Designing a minibinder against a SnoaL-like protein

A phenylalanine in a loop, with apolar side chains from a helix and several strands gathered around it, was the landmark of this site. The target was a SnoaL-like protein from an unclassified Microbacterium, possibly one domain of it, and the binder was a helical chain of 76 residues.

Target sequence: MSESLSRDAGHAILRLEYELLVRDFLDLLDEGCWRELRAFLHDDVAFVTSPHRRVEGRERVVSAVAEIREAFEVFRVRIVDIGFGSGSVFAQLGLSLGRSGDQRVEVLSFARFRMRDMQIVEWTQTYA

Starting binder: SEVEEFLAGAEEAAEAVYADESLSSEEKEAKLQEILKAIVDYLLTNKGLTQAEQVEVFRFIVDFPADAPIQAAKNN

Predicted complex (target, then binder):
């Protein structure tokens, strides 16, 4: 296999591994499995939700995310689409927020996950 | 707008809690959680909110804790 083709195959494999890793991370988030979720985060992870808020450090990020999810009786996360580009995983997410019952508030959001050593090192979240 | 007035009131209430030196850290946290609960209730029960307004309230909830000195400086 030529050097160029071997490099292209390596990028494709890395893309798949990172996308699967982020899918697993998002599934754990949806289930509220905080202990298992921390293994996906780099020690130096940053969670960015707005220009005004950046949370740094694995344990602080888990706490911040848990506070958001646990503010609601119902908080569901669904992957609408997912892809890889420029060393990051990008995901469009559907968030369903509510209480026991049928009525939910639906929020679309967009997340970027920058990866380092098979762990998330930066997680940027926006809402639409 | 009505939503912006509600959120401004919630922010003002939170600033008052942070500024109250007579409250312990535990008392401040309890009062902040009451305010957060009210904002969550507003989001989930107010049928008059547009989609854009629901997102605006949710963004406020996401950012609501808790970095009071930084939050107050930005608002001034």
């Amino acid at each position: 296999m030529s050097e160029s083709l071997s490099r292209d195959a390596g990028h494709a494999i890395l893309r798949l591994e990172y996308e699967l890793l982020v899918r697993d991370f998002l599934d754990l988030l949806d289930e509220g499995c905080w202990r298992e979720l921390r293994a996906f985060l780099h020690d130096d992870v940053a969670f960015v939700t707005s220009p005004h808020r950046r949370v740094e450090g694995r344990e602080r990020v888990v706490s911040a995310v848990a506070e958001i999810r646990e503010a609601f009786e119902v908080f569901r996360v669904r992957i609408v689409d997912i892809g890889f580009g420029s060393g990051s995983v990008f995901a469009q997410l559907g968030l369903s927020l509510g209480r026991s019952g049928d009525q939910r508030v639906e929020v679309l959001s967009f997340a970027r996950f920058r990866m380092r050593d098979m762990q998330i090192v930066e997680w940027t979240q926006t809402y639409a | 707008s009505e939503v912006e007035e509600f959120l401004a009131g919630a922010e003002e209430a939170a600033e008052a809690v942070y500024a109250d030196e007579s409250l312990s850290s535990e008392e401040k946290e309890a009062k902040l959680q009451e305010i957060l609960k009210a904002i969550v209730d507003y989001l989930l029960t107010n049928k008059g909110l547009t989609q854009a307004e629901q997102v605006e309230v949710f963004r406020f909830i996401v950012d609501f804790p808790a970095d009071a000195p930084i939050q107050a400086a930005k608002n001034n």

All the structures and binding effects described here were predicted by computation, and none was measured.

At the start, the binder's second helix lay against that phenylalanine, the target's F72, and reached R99. Its third helix ran from the target's V105 and Y127 toward T49 and R53. Each mutant was made from the best binder so far, the incumbent, and compared with it.

1. D41E/K74G changed an aspartate in helix 2 that formed a salt bridge with the target's R99, and a lysine in helix 3 with no steady target contact. The mutant ranked far lower. E41 kept the bridge, but the binder's L44 lost the target's V105, and the binder's E29 came near the like-charged target E67. The binder may have shifted unfavorably, though neither mutation could be blamed individually.

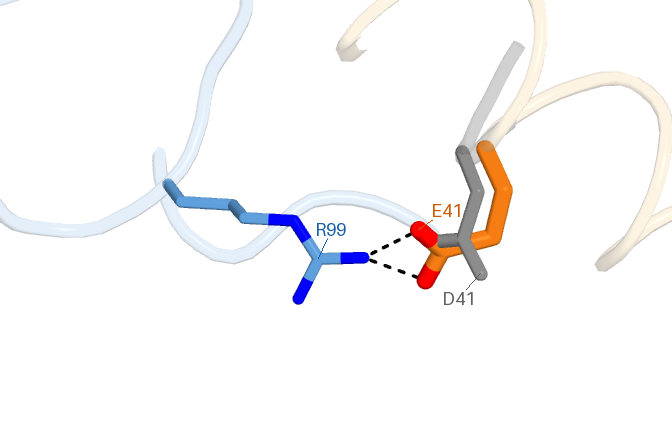
D41E beside the target's R99, with the old side chain gray, the new one orange and target residues blue. Dashes in these pictures mark polar contacts in a single prediction; the text goes by what most predictions agree on, which may be fewer bonds.

2. P69K replaced a proline in helix 3 that had no lasting contact with the target. It was predicted to improve binding and became the incumbent. K69 formed a salt bridge with the target's E67, and the binder's D67 settled against the target's R53. An idle position had gained a complementary charge, and removing proline may also have steadied the helix.

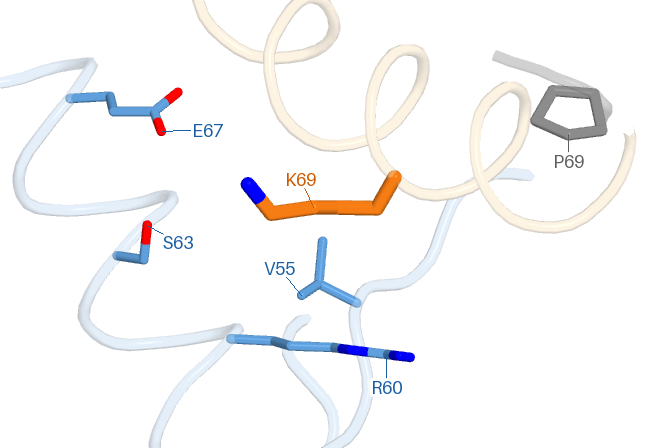
P69K with the target's V55, R60, S63 and E67, the old binder laid onto the new pose.

3. R59T/D67A altered two helix 3 residues: an arginine lying against the target's Y127 and an aspartate salt-bridged to its R53. The pair was predicted to be neutral and was not kept. Both shorter side chains only grazed their former partners. Those contacts were apparently dispensable, unless the effects of the two mutations offset each other.

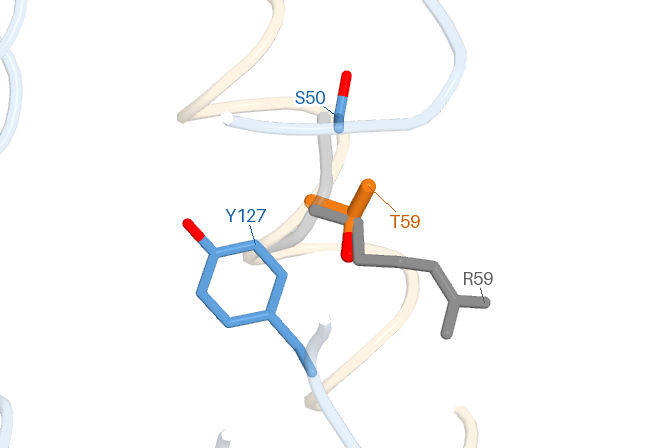
R59T near the target's S50 and Y127.

4. L43K put a lysine in helix 2, where leucine had touched the target's F72 and V105. The calculation strongly disfavored it. K43 left F72 and hardly reached V105, while the binder's Q54 lost the target's V105 and its F58 lost the target's F75. New contacts around the target's S63, E67 and A71 did not compensate. A charge was probably a poor substitute for leucine on this greasy patch.

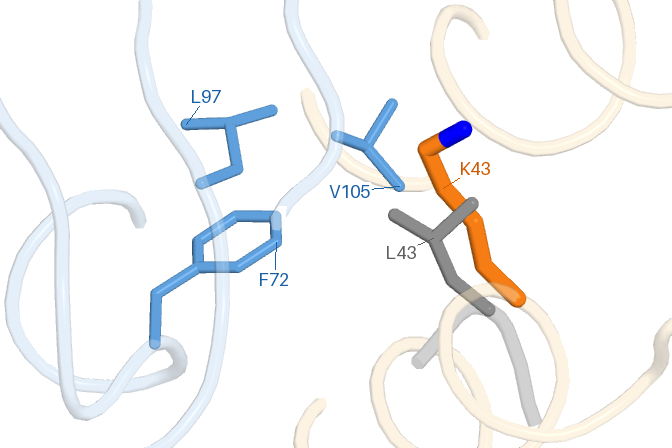
L43K with the target's F72, L97 and V105.

5. R59Q/V62A changed the arginine beside the target's Y127 and a valine, one turn along helix 3, that met the target's T49, I68 and Y127. This mutant scored above the incumbent, and both mutations were carried forward. Q59 and A62 each touched Y127, but alanine gave up T49 and I68. The contacts did not explain the gain. A smaller residue may have let the helix sit more comfortably, but neither mutation was tested alone.

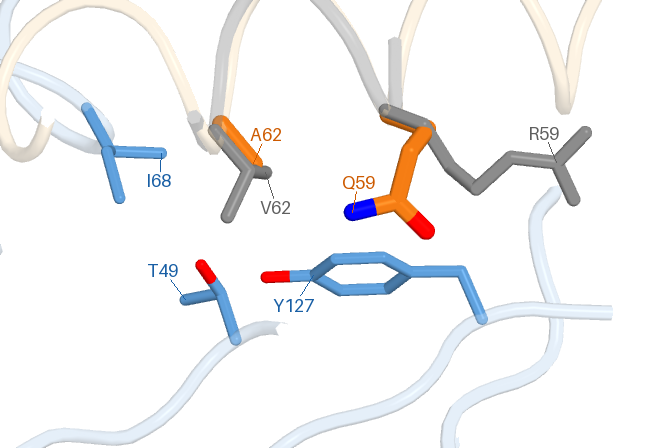
V62A and R59Q with the target's T49, I68 and Y127.

6. Q54T shortened a helix 3 glutamine that rested on the target's V105. It ranked about level, so the incumbent stayed. T54 just brushed the target's V105 and V107. The binder's L43 lost V105, while its Q51 gained a hydrogen bond to the backbone of the target's E106, perhaps an even trade.

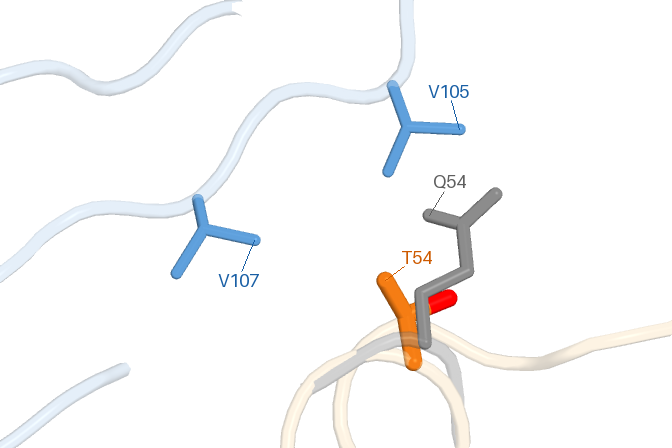
Q54T beside the target's V105 and V107.

7. V40L enlarged a helix 2 valine in contact with the target's A71 and F72. The change was predicted to be strongly deleterious. Leucine touched the same partners, but the binder lost contacts from Q33 to the target's E67, L36 to A71 and P65 to A64. The extra bulk probably propped the binder away from the target's helix.

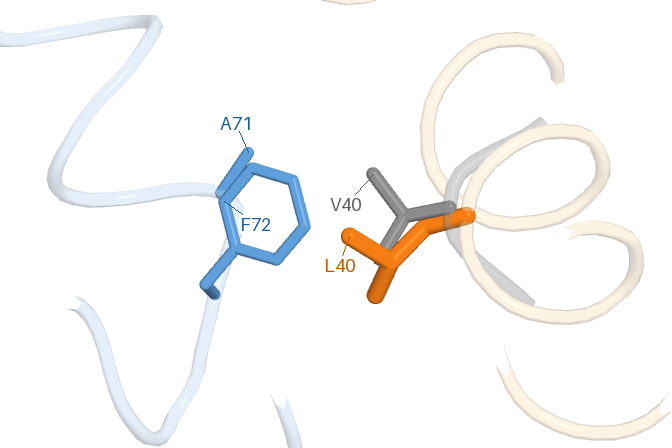
V40L against the target's A71 and F72.

8. F58H replaced the helix 3 phenylalanine nestled among the target's F72, F75, L95, L97, V107 and Y127. The mutant scored far below the incumbent. The calculation could not place it on the target with confidence, so its contacts were unknown. Histidine is aromatic but polar, and this apolar pocket probably offered little to repay stripping water from its nitrogens.

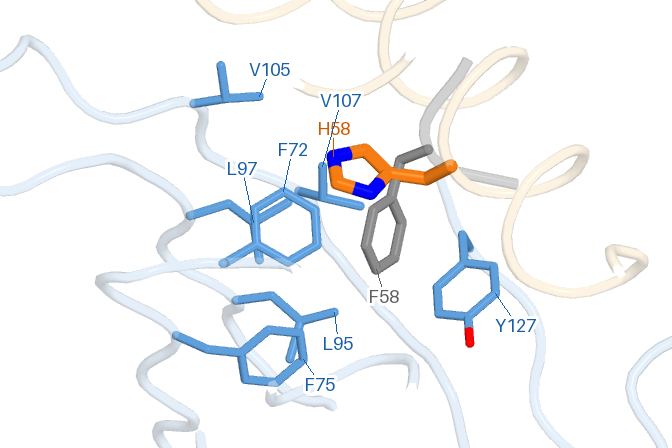
F58H laid onto the earlier design's pose, with the target's F72, F75, L95, L97, V105, V107 and Y127.

9. L44Y/A62L enlarged a helix 2 leucine touching the target's F72, G98, R99 and V105, and the helix 3 alanine next to its Y127. Together they were predicted to impair binding severely. Y44 hydrogen-bonded to the backbone of G98 but left F72, and L62 reached the target's I68. The binder's L43 also lost F72, and its Q33 and V55 lost the target's E67 and A128, respectively. Crowding at either position could have been responsible.

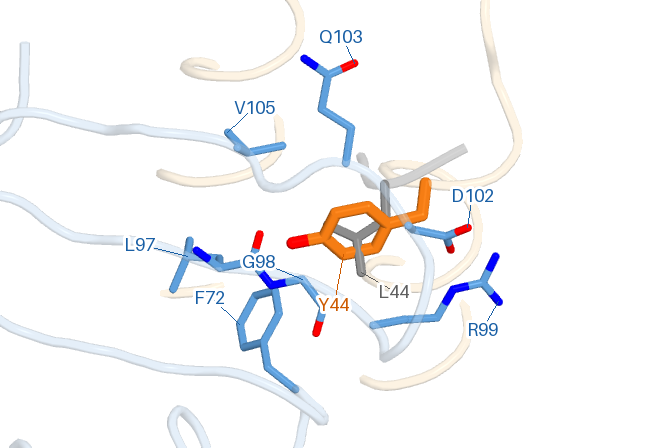
L44Y with the target's F72, L97, G98, R99, D102, Q103 and V105.

10. S1N/T45S changed the binder's first residue, which had no steady target contact, and a helix 2 threonine that skimmed the target's R99. The calculation showed no real preference, and neither was retained. N1 remained uninvolved, while S45 made a hydrogen bond to R99. At the rim, such a bond may be worth little more than the bonds to water it replaces.

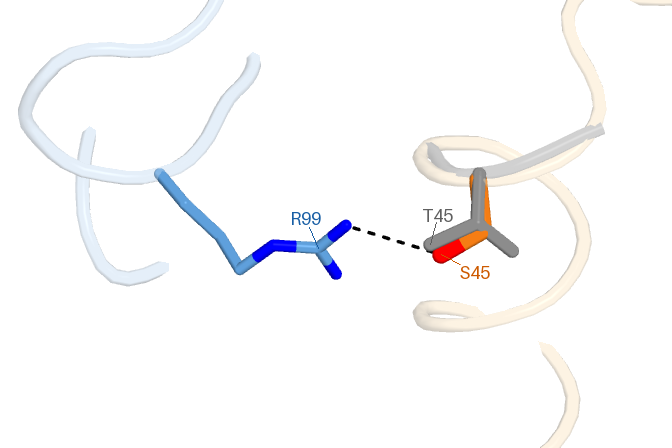
T45S beside the target's R99.

11. Q54R placed a long, charged side chain where glutamine met the target's V105. The mutant scored about the same as the incumbent, which remained. R54 made only glancing contact with V105. The binder's Q51 again found the backbone of the target's E106, and its Q33 lost the bond to the target's E67. With threonine also tolerated, position 54 seemed undemanding.

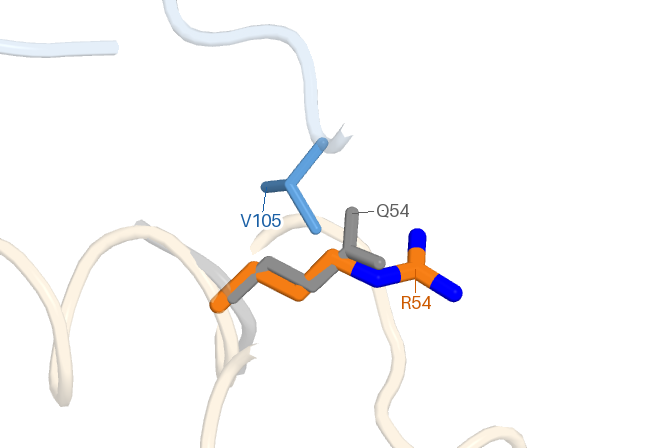
Q54R near the target's V105.

12. L43Y offered an aromatic ring in place of the leucine against the target's F72 and V105. It ranked lower. Tyrosine kept both partners, but the binder's Q54 lost the target's V105 and its V55 lost the target's Y127, while contacts around the target's E67 and A71 rearranged. The ring probably suited this apolar patch better than lysine had, yet was bulky enough to disturb helix 3.

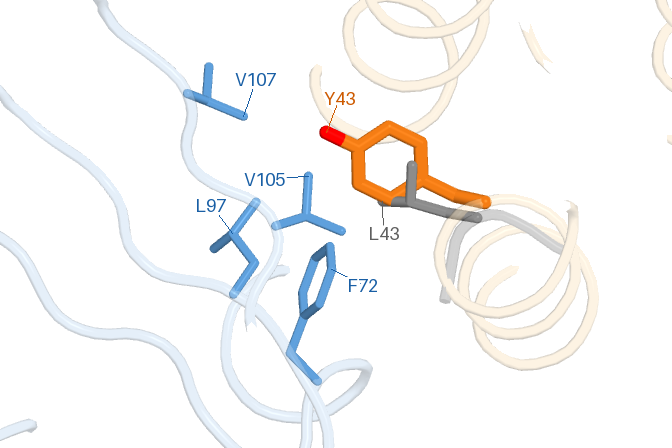
L43Y with the target's F72, L97, V105 and V107.

13. P65V replaced a helix 3 proline facing the target's A64, E67 and I68. The mutation was predicted to be beneficial and gave a new incumbent. Valine kept the same partners. The binder's F58 now reached the target's I68, and its A62 and A66 met the target's T49, although its I61 drew back from the target's F72. Restoring a backbone amide hydrogen may have let the helix lie more snugly across the site.

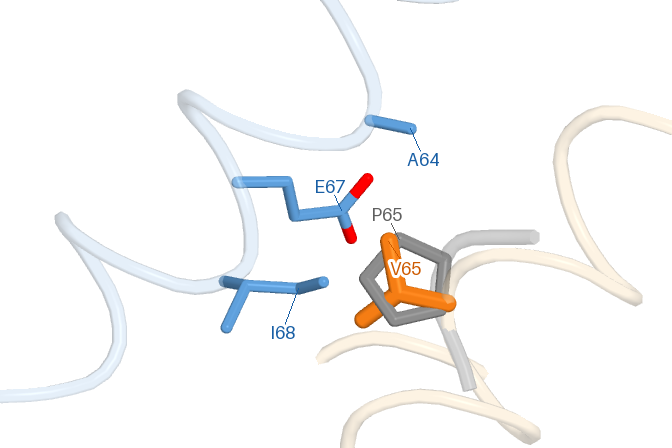
P65V against the target's A64, E67 and I68.

14. D63E/V65P lengthened a helix 3 aspartate that hydrogen-bonded to the target's T49 and S50 and salt-bridged to R53, and restored proline opposite the target's A64, E67 and I68. The mutant was heavily disfavored by the calculation. E63 kept the bridge but lost the hydrogen bonds, and the binder's Q59, A62 and A66 all parted from T49. The binder's E29 also approached the target's E67. Undoing the previous gain probably accounted for some of the drop, while glutamate's share remained unknown.

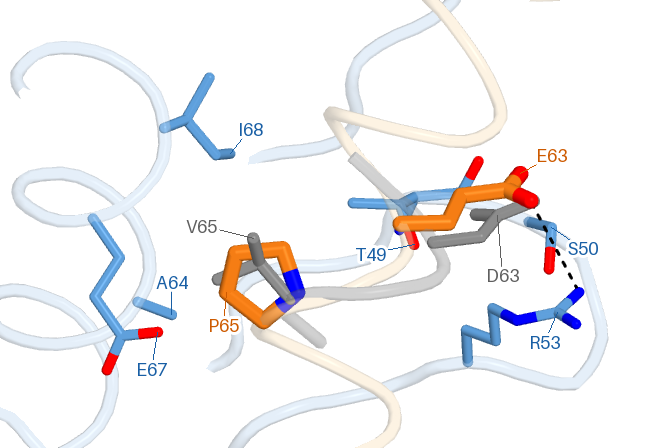
D63E and V65P with the target's T49, S50, R53, A64, E67 and I68.

15. D63Y changed only that aspartate, with its polar links to the target's T49, S50 and R53. Its predicted effect was neutral, and it was not adopted. Tyrosine lay against the same residues without the hydrogen bonds or salt bridge, and the binder's Q59, A62 and A66 again lost T49. Broad contact from a ring apparently made up for the polar network.

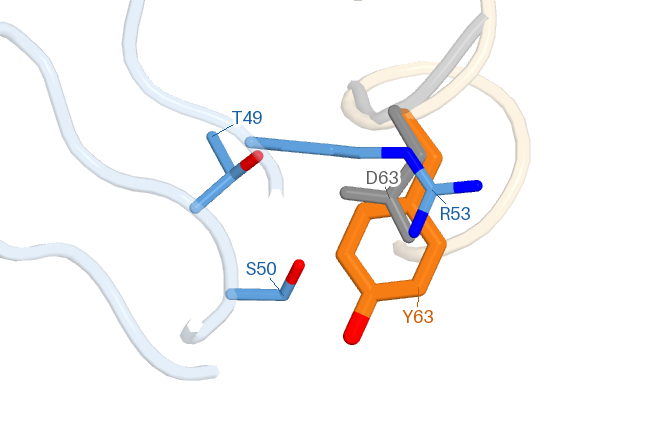
D63Y with the target's T49, S50 and R53.

16. F58M put a flexible side chain in place of the ring in the target's apolar pocket, whose contacts now included I68. It ranked alongside the incumbent without displacing it. Methionine touched only the target's F72, L97 and Y127, but the binder's V40 gained the target's A71, L44 gained L97, and Q59 bonded to the backbone of Y127. Given the histidine result, hydrophobic character seemed to matter more than aromaticity.

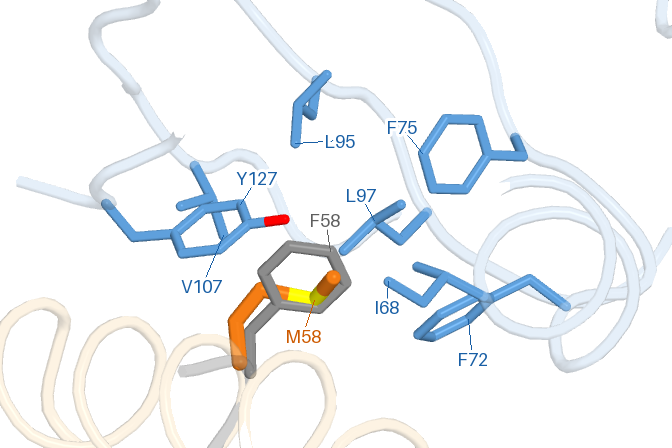
F58M among the target's I68, F72, F75, L95, L97, V107 and Y127.

17. F58P substituted proline for the same pocket-filling phenylalanine. This was predicted to impair binding greatly. P58 reached only the target's L97 and Y127, while the binder's L44 lost the target's F72 and its K69 lost the target's R60. Although apolar, proline was probably too short to fill the pocket, and it may have distorted the helix.

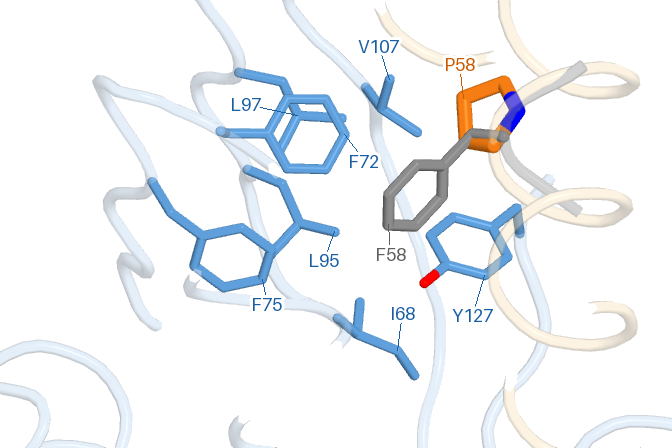
F58P with the target's I68, F72, F75, L95, L97, V107 and Y127.

18. I61L/D63F changed a helix 3 isoleucine in faint contact with the target's F72, and the aspartate bonded to its T49, S50 and R53. The pair scored level with the incumbent and was not kept. L61 met the target's I68 and F72, and the binder's V40 gained the target's A71. F63 behaved like tyrosine, covering its partners while the binder's Q59, A62 and A66 lost T49. Gains and losses seemed to balance.

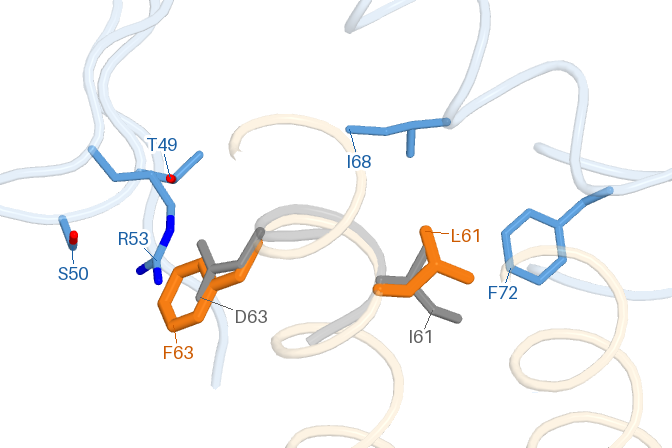
D63F and I61L with the target's T49, S50, R53, I68 and F72.

The best design overall was mutant 13, carrying R59Q/V62A/P65V/P69K. It ranked far higher than the starting binder, and its interface was predicted with confidence.

Final binder: SEVEEFLAGAEEAAEAVYADESLSSEEKEAKLQEILKAIVDYLLTNKGLTQAEQVEVFQFIADFVADAKIQAAKNN

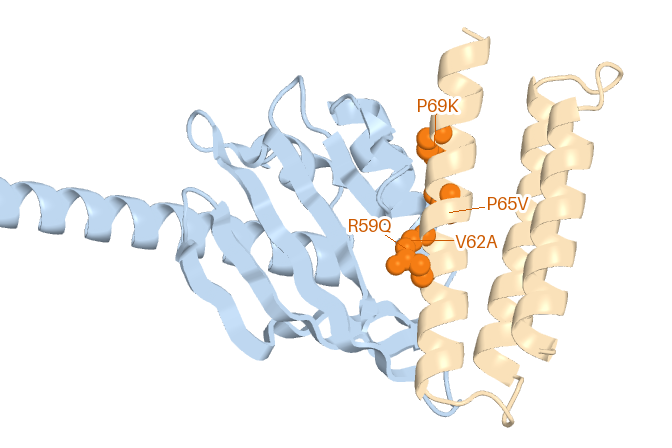
The whole final complex, with the target pale blue, the binder pale orange and the side chains that differ from the start as orange spheres.

What the predictions favored for this target was, first, a well-fitted apolar core. Binder position 58 needed a large hydrophobic side chain, phenylalanine or methionine, in the pocket beside the target's F72 and Y127. Compact aliphatic residues suited helix 2, with V40, L43 and L44 gathered around F72.

Along helix 3, the calculations preferred Q59 and A62 as a pair, valine at 65 against the target's A64 and I68, and lysine at 69 to pair with the target's E67. Position 63 accepted either aspartate or an aromatic ring over the target's T49, S50 and R53, and position 54 tolerated different polar residues. The binder's D41 kept its salt bridge to the target's R99, though its value was never isolated.

The predictions argued against histidine at 58, charge at 43, extra bulk at 40 or 43, enlarging 44 and 62 together, and proline at 58, 65 or 69. A mutation that preserved its own contacts could still rank lower, so the fit of its neighbors deserved as much attention as the new side chain.